Interviewer: How does the starting design, a 64-residue minibinder, sit on its target, an HhH-GPD domain-containing protein from the TACK group?

Target: MDKPDYLVWSRKYDKAYGWQAQRERELGAKFRKNKALSCKDLAAVVEWKFKDDSEKKTRALELVNRNSEEKVQRITSQILSLPNADDAYRLNCLTTLEGISPVLASVILTFFDPHNYGIFDLAIWKSLLGNAPPGLYTPQNYIRLLQALRKTAAKHNLDARTIDKALYKKNVDEAS

Starting binder: MKVTIGDVEIDVSDDPESRAKDVDAKIEYLKKKFGNEEFVEAFAEAVKKGAFSFEFNGERYWPV

A model of the two together, with the target as the first chain:
């Protein structure tokens, strides 16, 4: 796909998922202002990611609600207050929070910095890298996905999240 | 409860006994598909226990 195609599909994403796009912007602005998340913010990320899967949402909330406010503030501020923090450092820190997988960590980072991050998703992996290994969802594999995502974004002078949205929406529409 | 290995999503019961049966029904398929029998067995054991993540050969994996 070329730059116009990514823009068309990214706009289709925002139109189809208008509520989630608005929540993403609101939470992202809050994370950038505060350079940290609260427990309420962590729960809001879960609600966003699992909007259409009440079973996964309930389980994820049970786990993330075990974190103390102090731990959430400390861990998230460690990685969001450093403008050039290493991706591996950010992911390894975030996954020490109860209930935060590399997938949910990618959502937090993408909301905070949509220029450099995108959502860790199987469809995006297949689009950019091909077949998924059985142990797909790891910090190391997310970093591999980010490298490919950022390369494509730079080639077209777009945000990583724009490429991510476009590939996701195109995959959903063409699979139906 | 939904768990993921590679590009395969498995819907398993919340009940531990039924969850074990749900996982066992898929084990041979997963071993054939991925070829890494030891990893598939570690994944299956973690799912049966209801673990959020598990360690295999010094690396941590999430069946999400």
């Amino acid at each position: 796909m070329d730059k116009p195609d990514y823009l068309v599909w990214s706009r289709k994403y925002d139109k189809a998922y208008g509520w989630q796009a608005q929540r993403e912007r609101e939470l992202g602005a809050k994370f950038r202002k505060n350079k940290a998340l609260s427990c309420k913010d962590l729960a809001a990320v879960v609600e966003w990611k699992f909007k259409d899967d009440s079973e996964k949402k309930t389980r994820a909330l049970e786990l993330v609600n075990r974190n103390s406010e102090e731990k959430v503030q400390r861990i998230t501020s460690q990685i969001l207050s450093l403008p050039n923090a290493d991706d591996a450092y950010r992911l390894n820190c975030l996954t020490t929070l109860e209930g935060i997988s590399p997938v949910l960590a990618s959502v937090i980072l993408t909301f905070f910095d949509p220029h450099n991050y995108g959502i860790f998703d199987l469809a995006i992996w297949k689009s950019l890298l091909g077949n998924a290994p059985p142990g797909l969802y790891t910090p190391q594999n997310y970093i591999r996905l980010l490298q490919a995502l950022r390369k494509t974004a730079a080639k077209h002078n777009l945000d990583a999240r724009t490429i991510d949205k476009a590939l996701y929406k195109k995959n959903v529409d063409e699979a139906s | 409860m939904k768990v993921t290995i590679g590009d395969v999503e498995i819907d398993v019961s919340d009940d531990p006994e039924s969850r074990a049966k749900d996982v066992d029904a898929k084990i041979e398929y997963l071993k054939k598909k991925f070829g890494n029998e030891e990893f598939v067995e570690a994944f299956a054991e973690a799912v049966k226990k209801g673990a959020f993540s598990f360690e295999f050969n010094g690396e941590r994996y999430w069946p999400v």

Designer: The binder's Met1 and Lys2 meet the target around Asp53 to Arg59. Its Phe52 lies against target Leu63 and Gly99 to Ser101, and its Trp62 against Thr95, Ser101, Pro102, Thr138 and Pro139. Binder Gly6, Phe34, Phe39 and Tyr61 line the target loop containing Pro134. These structures and all the outcomes are model predictions, so experiments might show something different.

Interviewer: Compare each design with the incumbent, the best so far. What's the likely effect of the binder mutation Gly6Asp?

Designer: Likely a large loss in binding. Gly6, in a loop, makes a backbone-to-backbone hydrogen bond with target Pro134. Aspartate bonds to the target's Ala132 backbone instead, and binder Thr4 leaves target Tyr137. The loop may need a shape that glycine adopts most easily.

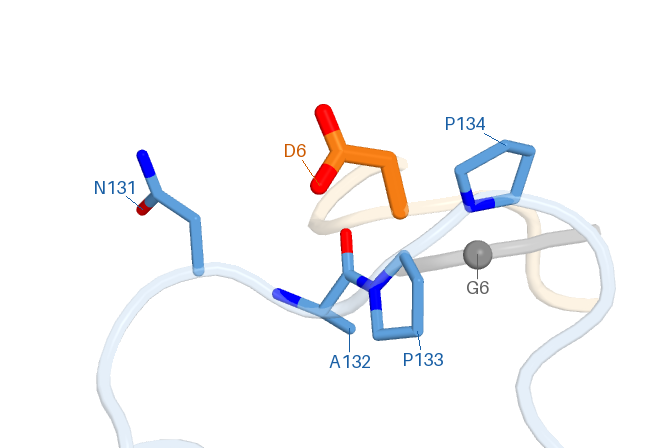
Gly6Asp near Ala132 and Pro134, with the old residue gray, the new one orange and the target blue. Each close-up shows one of several predicted models, with close polar atoms joined by dashes; the discussion ignores those that don't recur across predictions.

Interviewer: Summarise the binding consequence of Phe52Leu.

Designer: Essentially unaltered binding is predicted, so the incumbent stays. At this loop position, leucine keeps target Leu63 and trades Gly99, Ile100 and Ser101 for Arg59 and Ala60. Another hydrophobic side chain can apparently serve here.

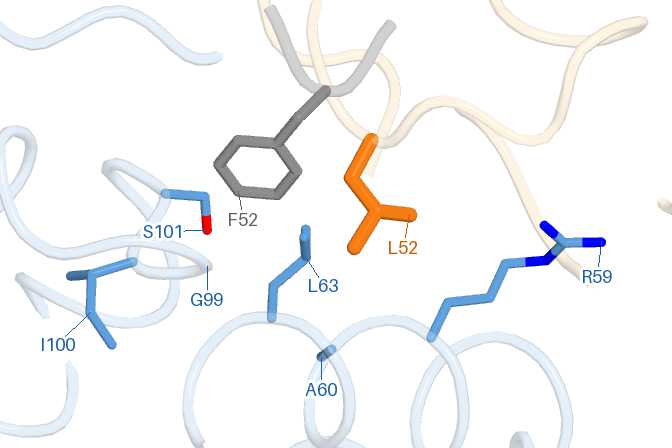
Phe52Leu with target Arg59, Ala60, Leu63 and Gly99 to Ser101.

Interviewer: Is Phe34Met with Trp62Ile a gain or a loss, in your view?

Designer: Seemingly a large loss, with no reliable bound structure predicted. Phe34, in the first helix, covered target Pro134, while Trp62 reached from Thr95 to Pro139. Isoleucine probably cannot span as much, but either mutation could be responsible.

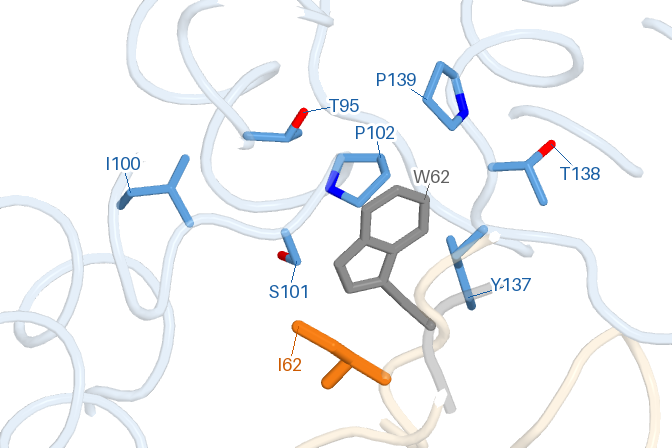
Trp62Ile with target Thr95, Ser101, Pro102, Thr138 and Pro139.

Interviewer: Does Phe52Gln bring stronger binding than the incumbent's?

Designer: No, predicted binding weakens. Glutamine still touches target Leu63 and hydrogen-bonds to Glu98 and the Gly99 backbone, but loses Ile100 and Ser101. Since leucine is tolerated, I infer that polar bonds are a poor substitute for hydrophobic bulk here.

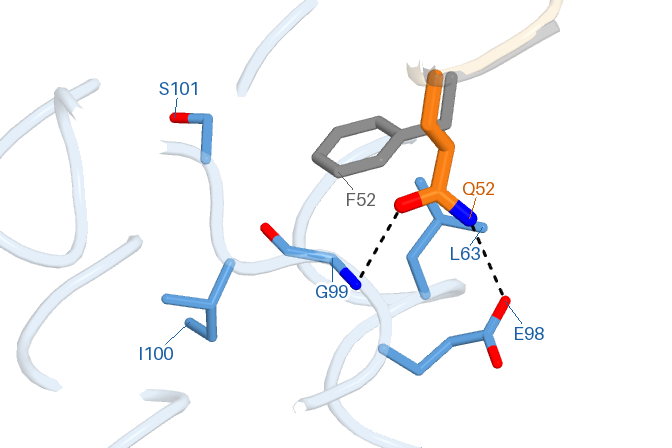
Phe52Gln with target Leu63, Glu98 and Gly99.

Interviewer: Rate Lys2Val with Gly6Arg: helps, hurts, or neutral?

Designer: It hurts badly in the prediction. Valine, in the first strand, gives up the salt bridge to target Asp53, though its backbone bonds to Lys56. Arginine rests against target Pro133 and Pro134 without glycine's backbone bond, and binder Ile5 and Phe34 lose Pro134. The blame cannot be divided.

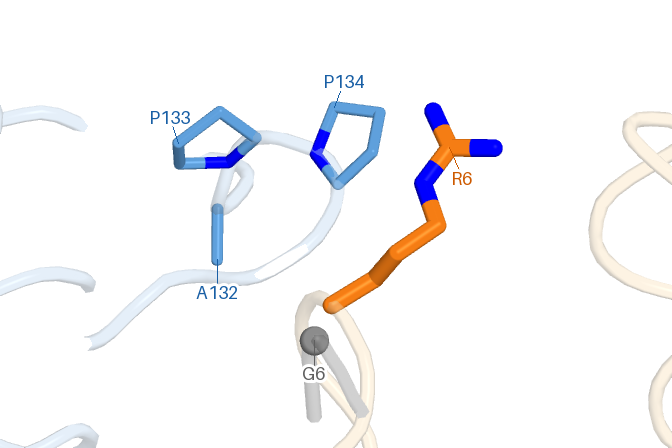
Gly6Arg with target Ala132, Pro133 and Pro134.

Interviewer: What's the likely effect of Phe39Ala with Phe52Gln?

Designer: Likely a large loss, and the model cannot place the binder with confidence. Phe39, in the second helix, covered target Pro134 and Gly135. Phe52Gln alone costs less, so removing this ring probably adds damage, at the interface or within the binder's fold.

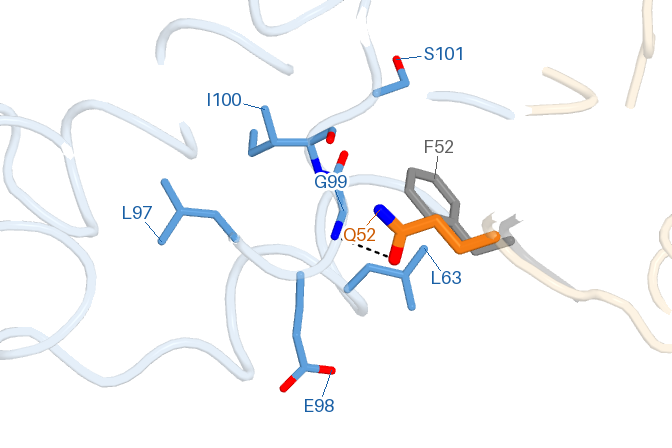
Phe52Gln with target Leu63 and Leu97 to Ser101.

Interviewer: Summarise what Tyr61Pro does to binding.

Designer: Greatly reduced binding is predicted, with no dependable pose. Tyr61 lay against target Gly135 and Thr138. Proline removes the aromatic ring and a backbone NH, and may distort the fourth strand just before binder Trp62.

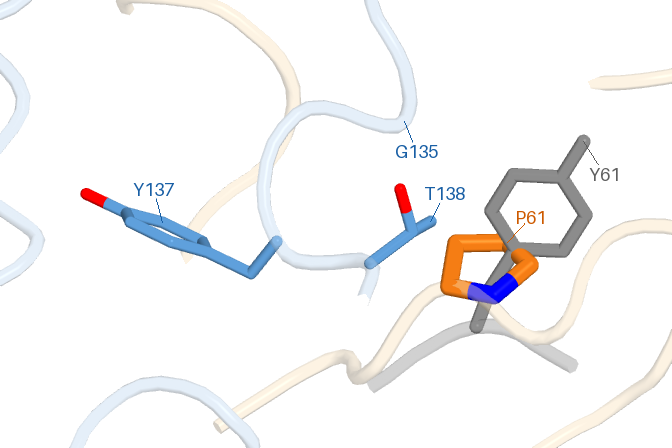
Tyr61Pro with target Gly135, Tyr137 and Thr138.

Interviewer: Would you call Gly6Asn a gain or a loss?

Designer: Seemingly a loss. Asparagine hydrogen-bonds to the target backbone at Pro133, Gly135 and Leu136, but glycine's backbone bond to Pro134 disappears. Binder Thr4 also loses target Tyr137, and Trp62 loses Thr138. The new bonds apparently do not make up for the disturbed fit.

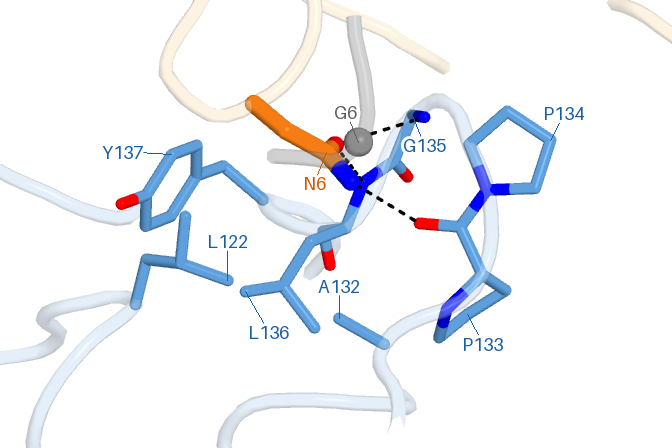
Gly6Asn with the target loop from Ala132 to Tyr137.

Interviewer: Does Met1Tyr with Phe34Tyr strengthen binding?

Designer: Yes, stronger binding is predicted, and this becomes the incumbent. Tyr1 keeps methionine's backbone bond to target Glu55, lies along Glu55, Lys56 and Arg59, and hydrogen-bonds to Arg59. Tyr34 covers target Pro134 as phenylalanine did. Binder Lys2 also gains backbone bonds to target Asp53 and Lys56. A ring suits the long carbon stems of charged side chains, which may explain the gain, but neither mutation is tested alone.

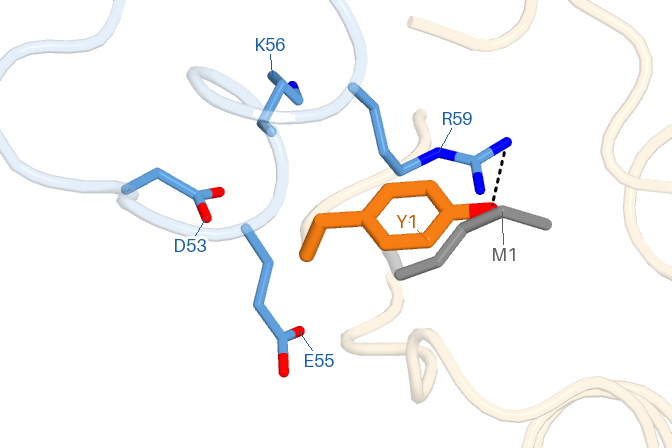
Met1Tyr with target Asp53, Glu55, Lys56 and Arg59.

Interviewer: How do you rate Phe39Asn with Phe52Arg?

Designer: It is predicted to hurt severely, leaving no trustworthy complex. Polar side chains replace the rings that faced target Pro134 and Leu63. Lost hydrophobic contact is a plausible cause, though I cannot say which site matters more.

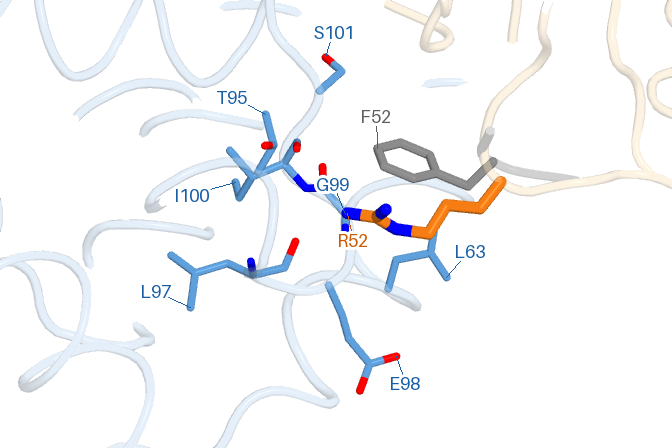
Phe52Arg laid onto the earlier design's pose, near target Leu63 and Leu97 to Ser101.

Interviewer: What should we expect from Phe52Tyr with Trp62Phe?

Designer: Likely a large loss in binding. Tyr52 hydrogen-bonds to the target backbone at Gly99 and Ser101 but loses Ile100. Phe62 keeps target Thr95, Ser101 and Pro102 and a backbone bond with Tyr137, yet no longer reaches Thr138 or Pro139. The smaller ring may be the problem, though the added hydroxyl at 52 could contribute.

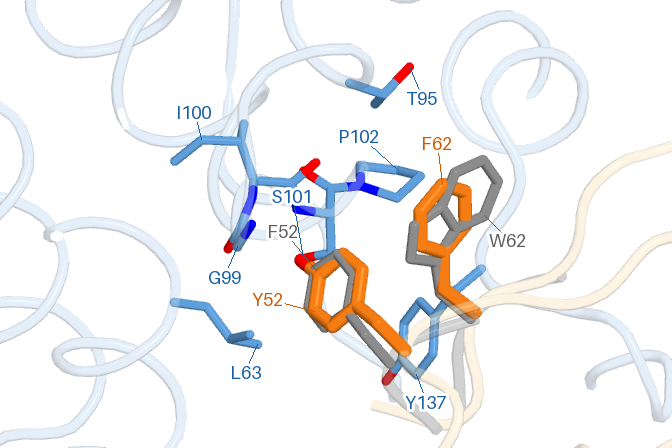
Phe52Tyr and Trp62Phe with target Leu63, Thr95, Gly99 to Pro102 and Tyr137.

Interviewer: Summarise the consequence of Gly6Asn with Val12His.

Designer: Sharply reduced binding is predicted. Asn6 shifts to target Ala132, again without the backbone bond to Pro134. Val12, in the second strand, only grazed target Glu55, and histidine finds no stable partner. The contacts do not explain why this costs more than Gly6Asn did earlier.

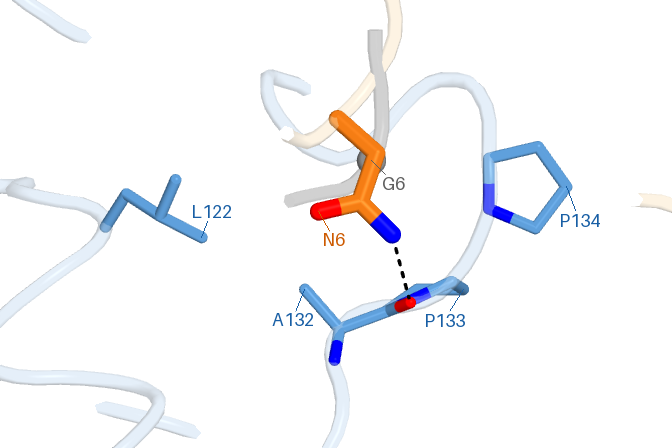
Gly6Asn with target Leu122 and Ala132 to Pro134.

Interviewer: In your view, is Asp14Ser a gain or a loss?

Designer: Seemingly neither; a wash. This loop aspartate formed a salt bridge with target Arg59, whereas serine only brushes Glu55 and Arg59. The bridge appears dispensable, and the incumbent stands.

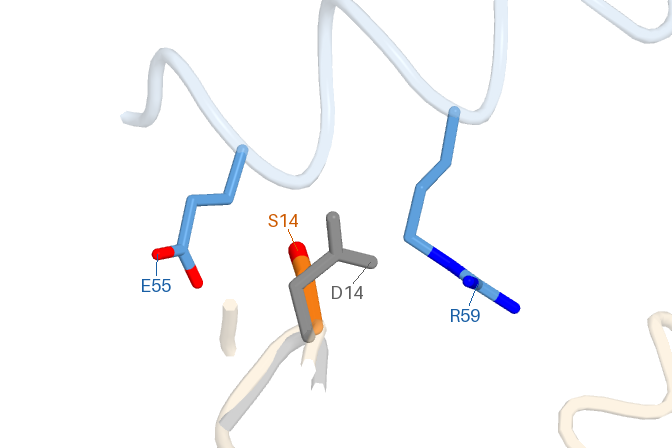
Asp14Ser with target Glu55 and Arg59.

Interviewer: Does Lys2Arg with Tyr34Phe improve on the incumbent?

Designer: No; predicted binding roughly matches it, so neither is kept. Arginine swaps backbone bonds to target Asp53 and Lys56 for a salt bridge with Asp53, and Phe34 still covers Pro134. This hints that Tyr1 supplied the earlier gain, although arginine could be masking a loss at 34.

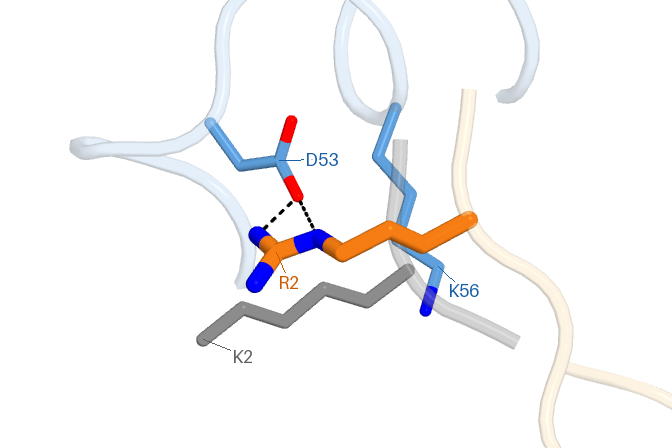
Lys2Arg with target Asp53 and Lys56.

Interviewer: Rate Gly6Ser for me.

Designer: It hurts predicted binding. Serine touches target Pro134 and bonds to the Ala132 backbone, but glycine's backbone bond is gone and binder Ile5 loses Pro134. Even a small side chain seems to upset this loop.

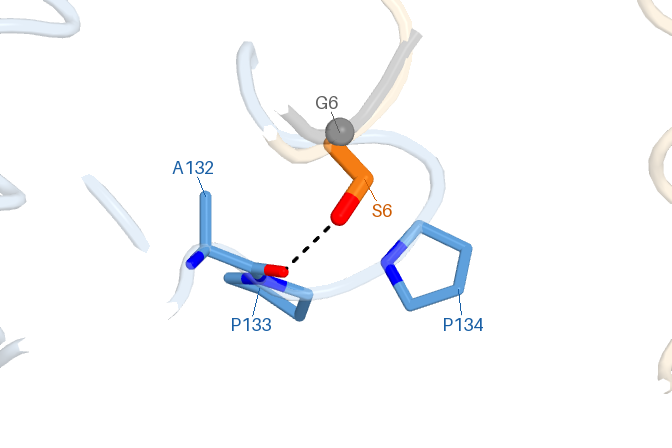
Gly6Ser with target Ala132, Pro133 and Pro134.

Interviewer: What's the likely effect of Val64Phe?

Designer: Likely a gain in binding, making this the incumbent. The binder's terminal valine only skimmed target Lys56, Ser101, Val103 and Tyr137. Phenylalanine settles against target Phe50 and Lys56, and its backbone bonds to Ser101. The larger ring probably fills space that valine left open. The gain comes despite binder Tyr1 losing its hydrogen bond to target Arg59.

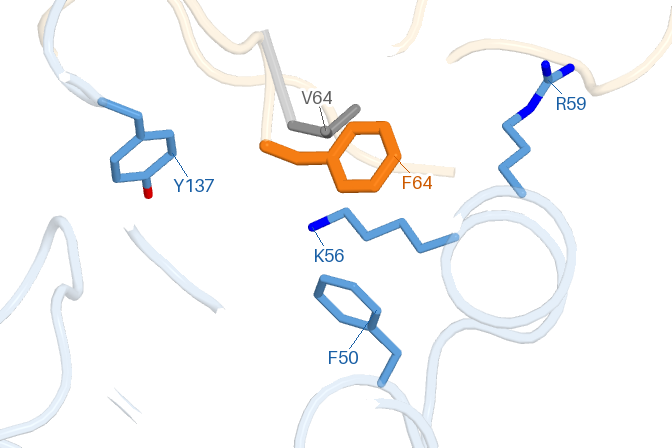
Val64Phe with target Phe50, Lys56, Arg59 and Tyr137.

Interviewer: Summarise the binding consequence of Phe39Tyr.

Designer: Predicted binding is about unaltered, and the incumbent remains. Tyrosine covers target Pro134 and Gly135 just as phenylalanine did, and its hydroxyl adds no bond to the target.

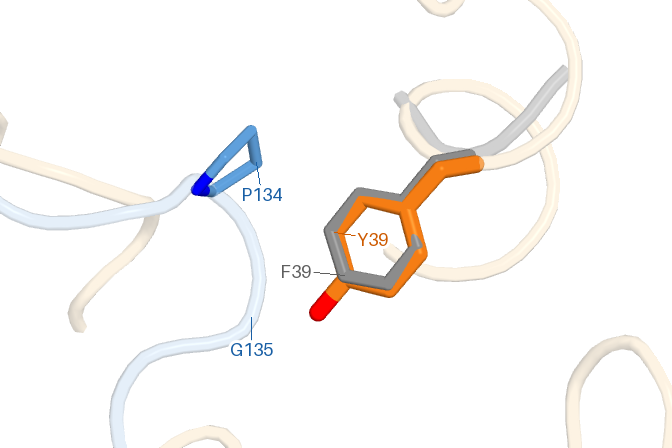
Phe39Tyr with target Pro134 and Gly135.

Interviewer: Which design is best overall?

Designer: The one carrying Met1Tyr, Phe34Tyr and Val64Phe. It is predicted to bind far better than the start, with a confidently modelled interface.

Final binder: YKVTIGDVEIDVSDDPESRAKDVDAKIEYLKKKYGNEEFVEAFAEAVKKGAFSFEFNGERYWPF

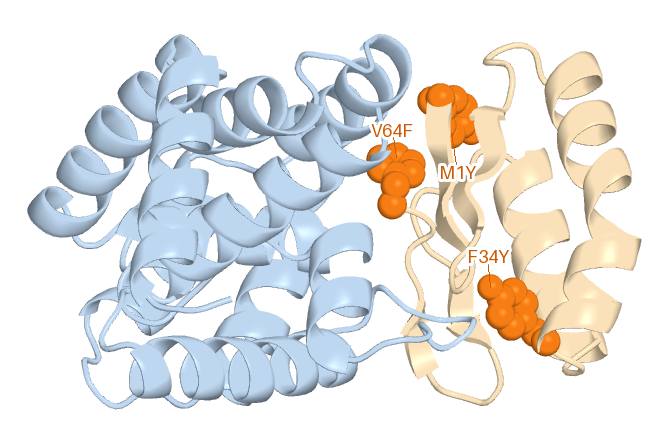
The final complex, with the target pale blue, the binder pale orange and the side chains that differ from the start as orange spheres.

Interviewer: What does this target want from a binder?

Designer: The predictions favor broad hydrophobic contact and a close backbone fit. They favor phenylalanine at binder position 64, against target Phe50 and Lys56, and probably tyrosine at 1, along Glu55, Lys56 and Arg59. Position 52 takes phenylalanine or leucine against target Leu63. Position 6 is best left as glycine, bonded to the target's Pro134 backbone.

They also favor phenylalanine or tyrosine at 34 and 39 over target Pro134, tyrosine at 61, and tryptophan at 62 reaching Thr138 and Pro139, though the case for keeping rings at 34 and 39 and tryptophan at 62 rests on paired mutations. The salt bridge from position 14 looks optional. The predictions argue against adding a side chain at 6, putting proline at 61, or trading hydrophobic bulk at 52 for polar groups, even when new hydrogen bonds form.